Single-residue variants of a minibinder against an NADPH-dependent FMN reductase-like domain-containing protein

A loop glutamate marked one edge of the binding site on the target, an NADPH-dependent FMN reductase-like domain-containing protein. Beside it ran a helix that was acidic at one end and lined with alanine, threonine and histidine toward the other. The binder was a helical protein of 78 residues. All structures and binding outcomes described here were computed, not measured.

Target sequence: MSAVLLVHHAPSPRLRRILEALERGLAHPELEGVEVESVPALATTDDHVLRADGYVLLTPANFGYMSGALKHFFDRTYYTCEGAVAGRPFALCVHGDDDTSGAVTSVERITTGWDLRPVAPALHLTGEPGGEDLDAASEIAATVAAHLLG

Starting binder sequence: SEAARRQAIVDKLKRIYGDMFRDSLRRNPGASFAAKDRALARLRAQLEGVLAALGLDTPSVARQVRALFAALYREGRQ

This is the structural model for those sequences.
């Protein structure tokens, strides 16, 4: 059974709507047979990472970086998982009020160290998420799962 | 075969992305044709970006994407 781990930090209503969209994408009927674990970053362990086949990552952009919650997840799991997850697909979604580029860069330094394969360019969302923003989130999350089922 | 595996992924993405558009129509029943066209353009760009990232953007797949979006365009006019 293929498994997707959704690691998220969603402290605001805007982030929670994006999280729900990611979860809806992963619940698409064409993705029956994919197990989904949706876990807050502060509760996500190296075991979650090792047993998953692909990842979806959600963080706000905080002061040009990923959230402290997501960084803490990486600090706790990076070296245990390094060398063990190479080639696994992932998608990244970042939301901020303004520039999200620094947050994406900070996450990608780590996902590059894990040699993960992006299924799409990172999704940059700003301000109030509109219907198109939420659809884009659902689409990239579903893409991770679809890739695993092929 | 690897070719069959790659096409299975493309087929699944086509169905998922097609369903995403149909869901947007249901959520926005009063959307103008211009708004529907913008939604299709965004969706197509995202699917094409995904296919490129996954190394699935062959001429054959490009033809399939064109056919998909032609069909979705017609659905938006119903």
């Amino acid at each position: 059974m293929s498994a997707v781990l959704l690691v998220h930090h969603a402290p605001s209503p805007r982030l929670r709507r994006i999280l729900e969209a990611l979860e809806r994408g992963l619940a698409h009927p064409e993705l029956e047979g994919v197990e989904v674990e949706s876990v807050p970053a502060l509760a996500t362990t190296d075991d979650h990472v090792l047993r998953a086949d692909g990842y979806v990552l959600l963080t706000p952009a905080n002061f040009g970086y990923m959230s402290g919650a997501l960084k803490h997840f990486f600090d706790r799991t990076y070296y245990t998982c390094e060398g063990a997850v190479a080639g696994r697909p992932f998608a990244l979604c970042v939301h901020g009020d303004d520039d999200t580029s620094g947050a994406v860069t900070s996450v990608e330094r780590i996902t590059t160290g894990w040699d993960l394969r992006p299924v799409a360019p990172a999704l940059h969302l700003t301000g109030e998420p509109g219907g198109e923003d939420l659809d884009a989130a659902s689409e990239i999350a579903a893409t991770v799962a679809a890739h695993l089922l092929g | 075969s690897e070719a069959a595996r790659r096409q299975a992924i493309v087929d699944k993405l086509k169905r998922i992305y097609g369903d995403m558009f149909r869901d947007s129509l249901r959520r926005n029943p009063g959307a103008s044709f211009a708004a529907k066209d913008r939604a299709l353009a965004r969706l197509r760009a995202q699917l094409e970006g995904v296919l490129a990232a996954l190394g699935l953007d062959t001429p054959s797949v490009a033809r399939q994407v064109r056919a998909l979006f032609a069909a979705l365009y017609r659905e938006g006019r119903q």

The starting design met the target through its first and second helices and served as the initial running best. Each variant carried one edit to the running best and was compared with it. Edited residues always belong to the binder.

The edit K12→N replaced a first-helix lysine that formed a salt bridge with target E30, hydrogen-bonded to its backbone and lay against target A146 and L149. With this edit, binding was predicted to be poorer. The binder adopted a different pose, in which N12 hydrogen-bonded to target H72 and D75, away from the original site. A short, neutral amide probably lacked the reach and charge to hold the helix beside E30.

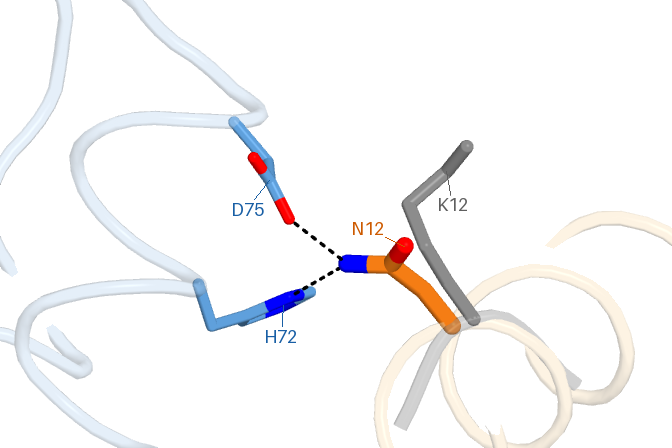
K12→N is shown with target H72 and D75, the old binder laid onto the new pose, with the old side chain gray, the new one orange and target residues blue. Only one of the repeated predictions is pictured each time, with dashes for its possible hydrogen bonds; only those that persist from model to model count as bonds in the text.

Further along the first helix, M20→L altered a methionine that rested against target S138 and E139. Introduced into this binder, the edit was a neutral change for predicted binding. Leucine touched the same residues, suggesting that another nonpolar side chain of similar size could serve in this setting. The edit was not kept.

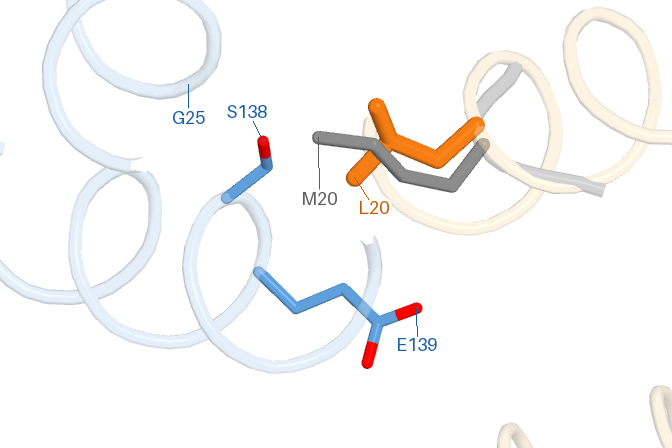
M20→L is shown with target G25, S138 and E139.

In the second helix, V50→F put an aromatic ring in place of a valine that contacted target T143. Modelled binding with this edit held roughly level, and valine was retained. The pose shifted, bringing F50 against target A146 and H147. Binder M20 reached target A142 and binder S24 hydrogen-bonded to target D135, but binder K12 lost its salt bridge and binder R27 approached the like-charged target R24. These gains and losses may have cancelled.

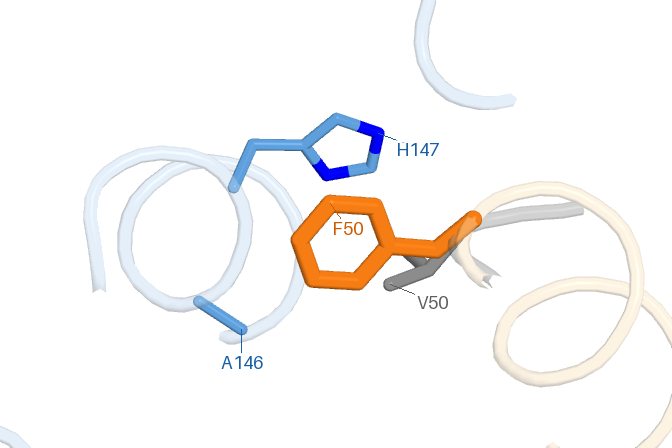
V50→F is shown with target A146 and H147, the old binder laid onto the new pose.

L13→E placed a carboxylate where a first-helix leucine had covered target T143 and A146. When the variant was assessed against the running best, its predicted binding was judged far worse. No reliable arrangement of the complex emerged. A plausible cause was the cost of burying a charge against small, uncharged side chains.

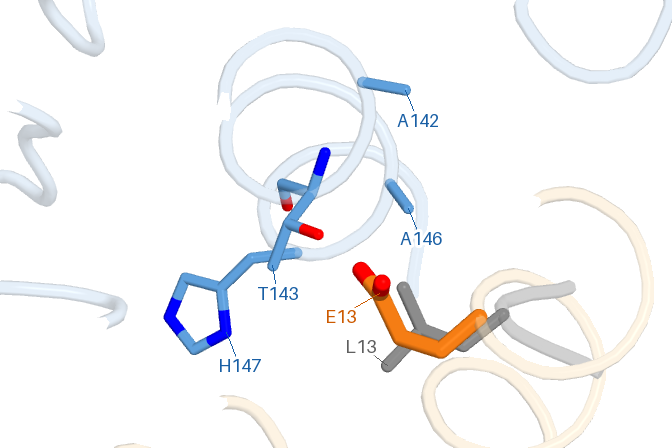
L13→E is shown with target A142, T143, A146 and H147, the variant laid onto the earlier design's pose.

I9→L exchanged a first-helix isoleucine, which touched target H147 and G150, for its isomer. With this edit made, binding to the target was expected to be better. L9 kept those contacts and also reached target A146, which binder L13 ceased to touch. Leucine branches further from the backbone and generally favors helices, so either fit or helix stability could have contributed. This variant became the running best.

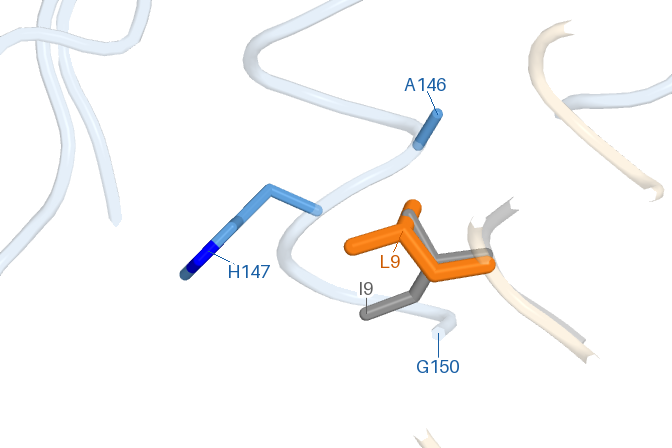
I9→L is shown with target A146, H147 and G150.

M20→L was then made in the L9 background, where the methionine still lay against target S138 and E139. Here the edit was a setback for predicted binding. Leucine again kept the same partners, so the contacts did not explain why it fared differently.

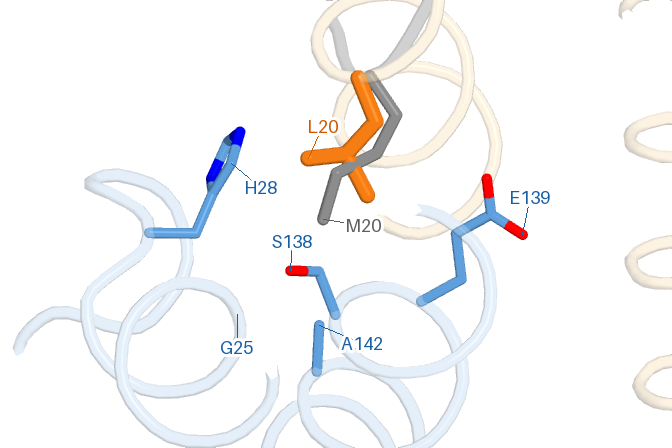
M20→L is shown with target G25, H28, S138, E139 and A142.

K12→E reversed the charge of the lysine that paired with target E30 and leaned on target A146 and L149. Computed binding worsened sharply. The binder could not be placed on the target with confidence. Glutamate would have turned attraction to E30 into repulsion, which may explain why it did more harm than the neutral asparagine.

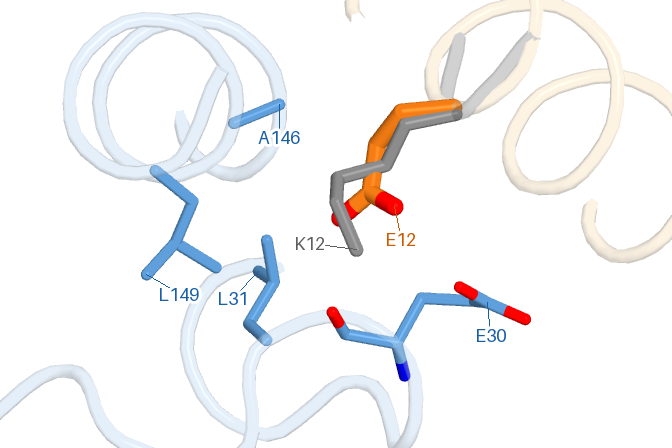
K12→E is shown with target E30, L31, A146 and L149, the variant laid onto the earlier design's pose.

M20→Q substituted a polar side chain of similar length for the methionine beside target S138 and E139. Set against the running best, the variant was judged much worse in predicted binding. Q20 hydrogen-bonded to target D135 and still touched E139, but binder I16, R42 and L43 lost contact with target L31, A136 and E139, respectively. The new bond apparently could not compensate for looser packing around it.

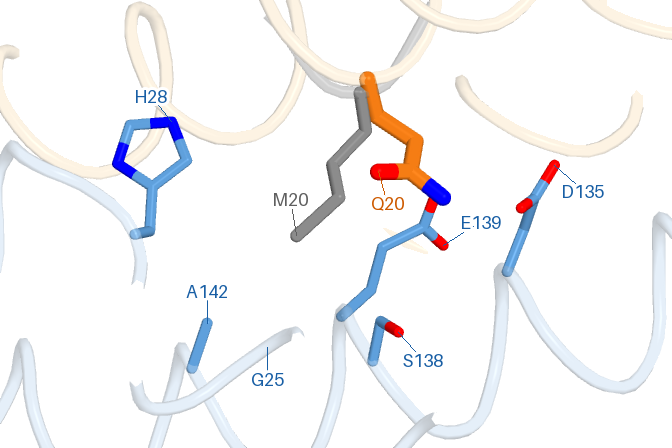
M20→Q is shown with target G25, H28, D135, S138, E139 and A142.

R15→T shortened a first-helix arginine that lay along target E30 and formed a salt bridge with it. After this edit, binding was predicted to be weaker. Threonine still touched E30, but the salt bridge was gone. As at binder position 12, a long, positive side chain appeared to suit this glutamate.

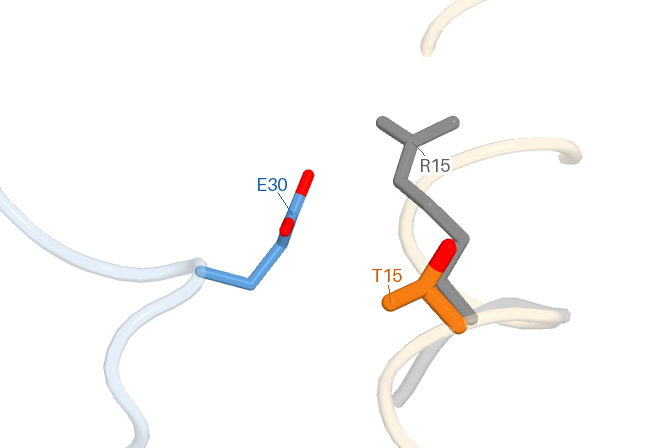
R15→T is shown with target E30.

R66→D reversed a charge in the third helix, at a position with no persistent target contact. Introduced into this binder, it was an improvement for predicted binding. D66 had no lasting partner on the target either, so the contacts offered no explanation, although an effect on the binder's own charge balance was possible. The edit was carried forward with L9 in the new running best.

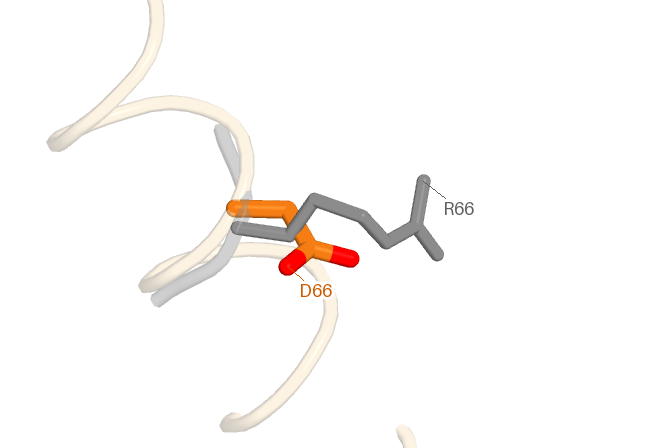
R66→D is shown, with no target residue close enough to be drawn.

K12→R kept the positive charge at the position that bonded to target E30 and touched target A146 and L149. Predicted binding held steady, and lysine stayed in place. Arginine reproduced the salt bridge, the backbone hydrogen bond and the packing. Together with the asparagine and glutamate variants, this suggested that charge and reach mattered more than the particular basic group.

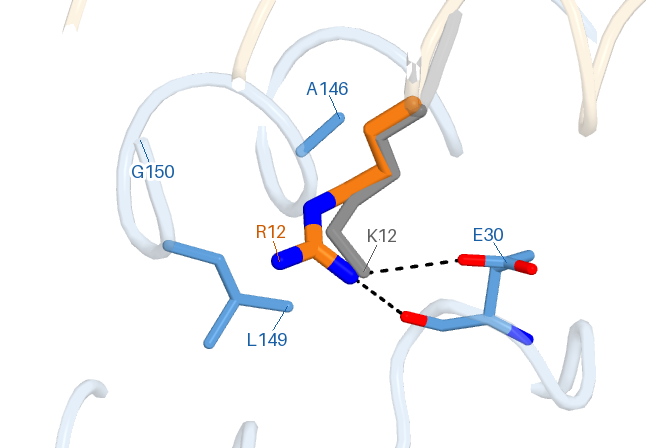
K12→R is shown with target E30, A146, L149 and G150.

V50→Y introduced a phenolic ring in place of the valine that faced target T143. In comparison with the running best, its computed binding was judged worse. The pose shifted, and Y50 hydrogen-bonded to the backbone of target A146, H147 and G150. Binder L9 moved off target A146 and H147 onto L149, and binder K12 lost its salt bridge. Phenylalanine had been tolerated despite losing that bridge too, so the cost may have come from accommodating the hydroxyl, although the two were tested in different backgrounds.

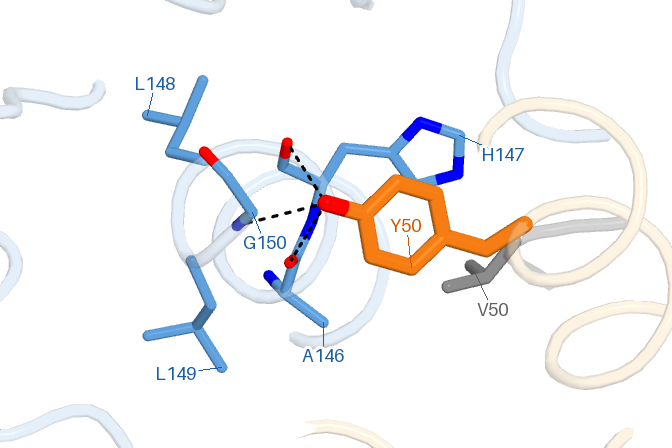
V50→Y is shown with target A146 through G150, the old binder laid onto the new pose.

Near the start of the first helix, R5→K replaced an arginine that only grazed target G150 in the running best. With this edit, binding was expected to be comparable. Lysine made equally marginal contact, so there was probably little to gain or lose by a conservative exchange at this edge. Arginine was retained.

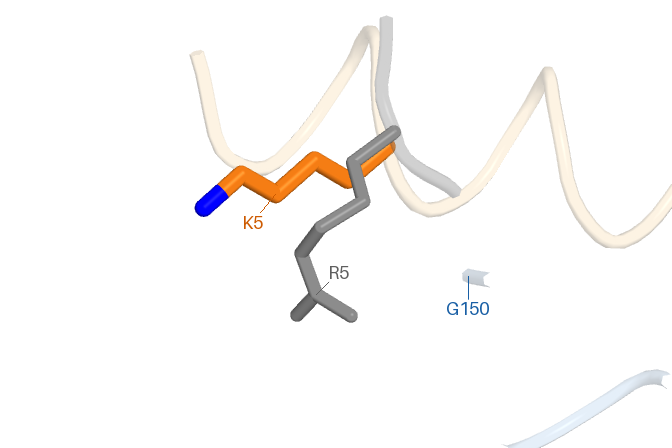
R5→K is shown with target G150.

V50→T swapped a methyl group for a hydroxyl on the valine next to target T143. In this binder, the edit was a setback for modelled binding. Threonine kept the contact with T143 but gained no hydrogen bond to the target. Because the shape was nearly unchanged, added polarity was the likely cause, consistent with the tyrosine result.

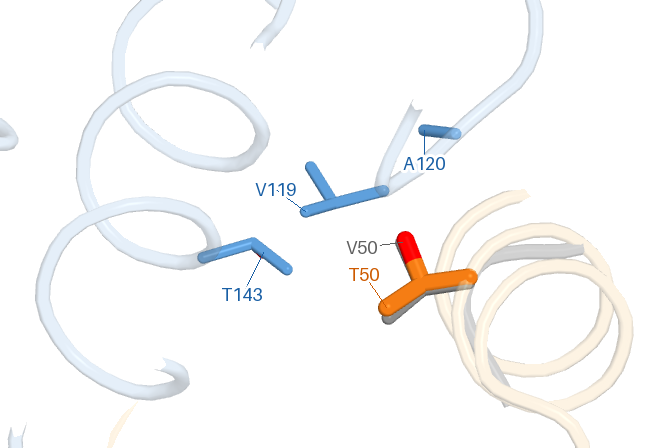
V50→T is shown with target V119, A120 and T143.

One turn along the second helix, L54→K replaced a leucine that sat against target V119 and H147. Predicted binding with this edit improved, and the variant became the running best. K54 remained against H147 and hydrogen-bonded to the backbone of target H147 and L149. The pose shifted as well: binder L9 left target A146 and H147 to lie against L149 and G150, while binder K12 lost its backbone hydrogen bond but rested on target E30. The lysine amine probably suited the carbonyl groups exposed at the end of the target helix, though its effect could not be separated from that of the shift.

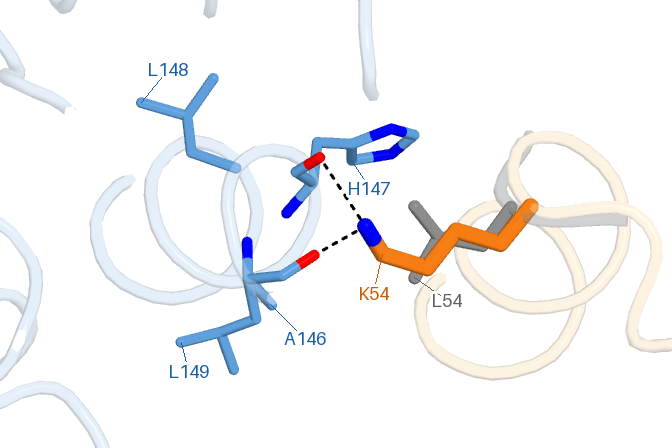
L54→K is shown with target A146, H147, L148 and L149, the old binder laid onto the new pose.

M20→L was made again in the K54 background, where the methionine now touched target E139 and A142. The variant's predicted binding was judged about equivalent to that of the running best, which was unchanged. Leucine kept only the A142 contact, and binder Q46 also drew away from target E139. Nonpolar contact with the alanine may have sufficed in this pose.

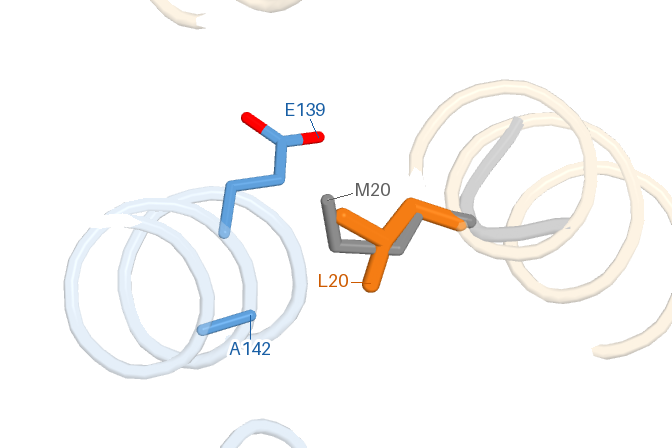
M20→L is shown with target E139 and A142.

Q46→L altered a second-helix glutamine that touched target A120, E139 and T143 and hydrogen-bonded to T143. With leucine there, binding was predicted to be similar, and the edit was not kept. L46 stayed against E139 and T143 without the hydrogen bond or the A120 contact. Burial of nonpolar surface may have offset those losses.

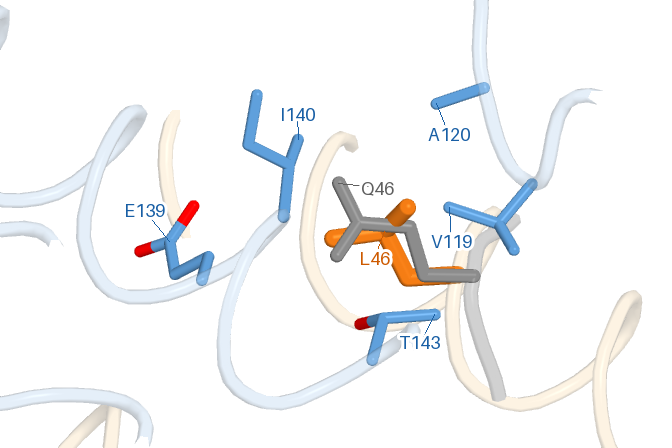
Q46→L is shown with target V119, A120, E139, I140 and T143.

The best design overall combined I9→L, L54→K and R66→D. Its predicted binding was far better than that of the starting design, and its interface was modelled with confidence.

Final binder sequence: SEAARRQALVDKLKRIYGDMFRDSLRRNPGASFAAKDRALARLRAQLEGVLAAKGLDTPSVARQVDALFAALYREGRQ

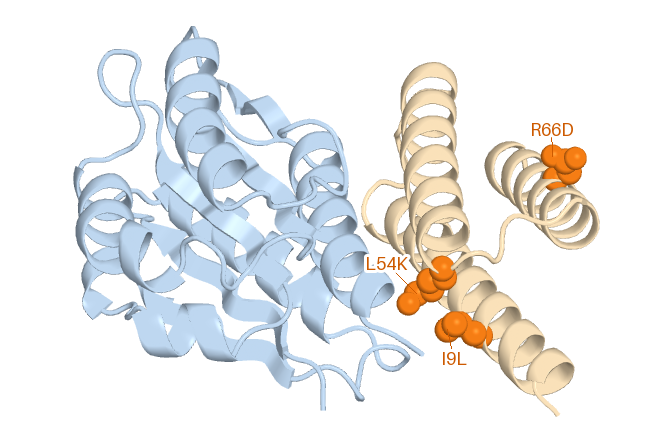
The whole final complex is shown with the target pale blue, the binder pale orange and the side chains that differ from the start as orange spheres.

The predictions favored long, positive side chains near target E30, with lysine or arginine at binder position 12 and arginine at 15. Along the target helix they favored nonpolar binder residues: leucine at 9, leucine over glutamate at 13, methionine at 20, where leucine was at best equal, and valine or phenylalanine at 50. Position 46 accepted glutamine or leucine. Lysine was preferred at 54, within reach of the backbone of target H147 and L149, and aspartate at 66 for reasons the interface did not reveal.

In the final model, binder R27, R38 and R42 also paired with the acidic patch of target E132, D135 and E139. Binder I16 and D19 met the loop around target H28, and binder Y17 hydrogen-bonded to target T143, although none of these positions was varied. The predictions disfavored removing positive charge beside E30 or adding a hydroxyl at binder position 50, and weighed most heavily against glutamate at 12 or 13 and glutamine at 20.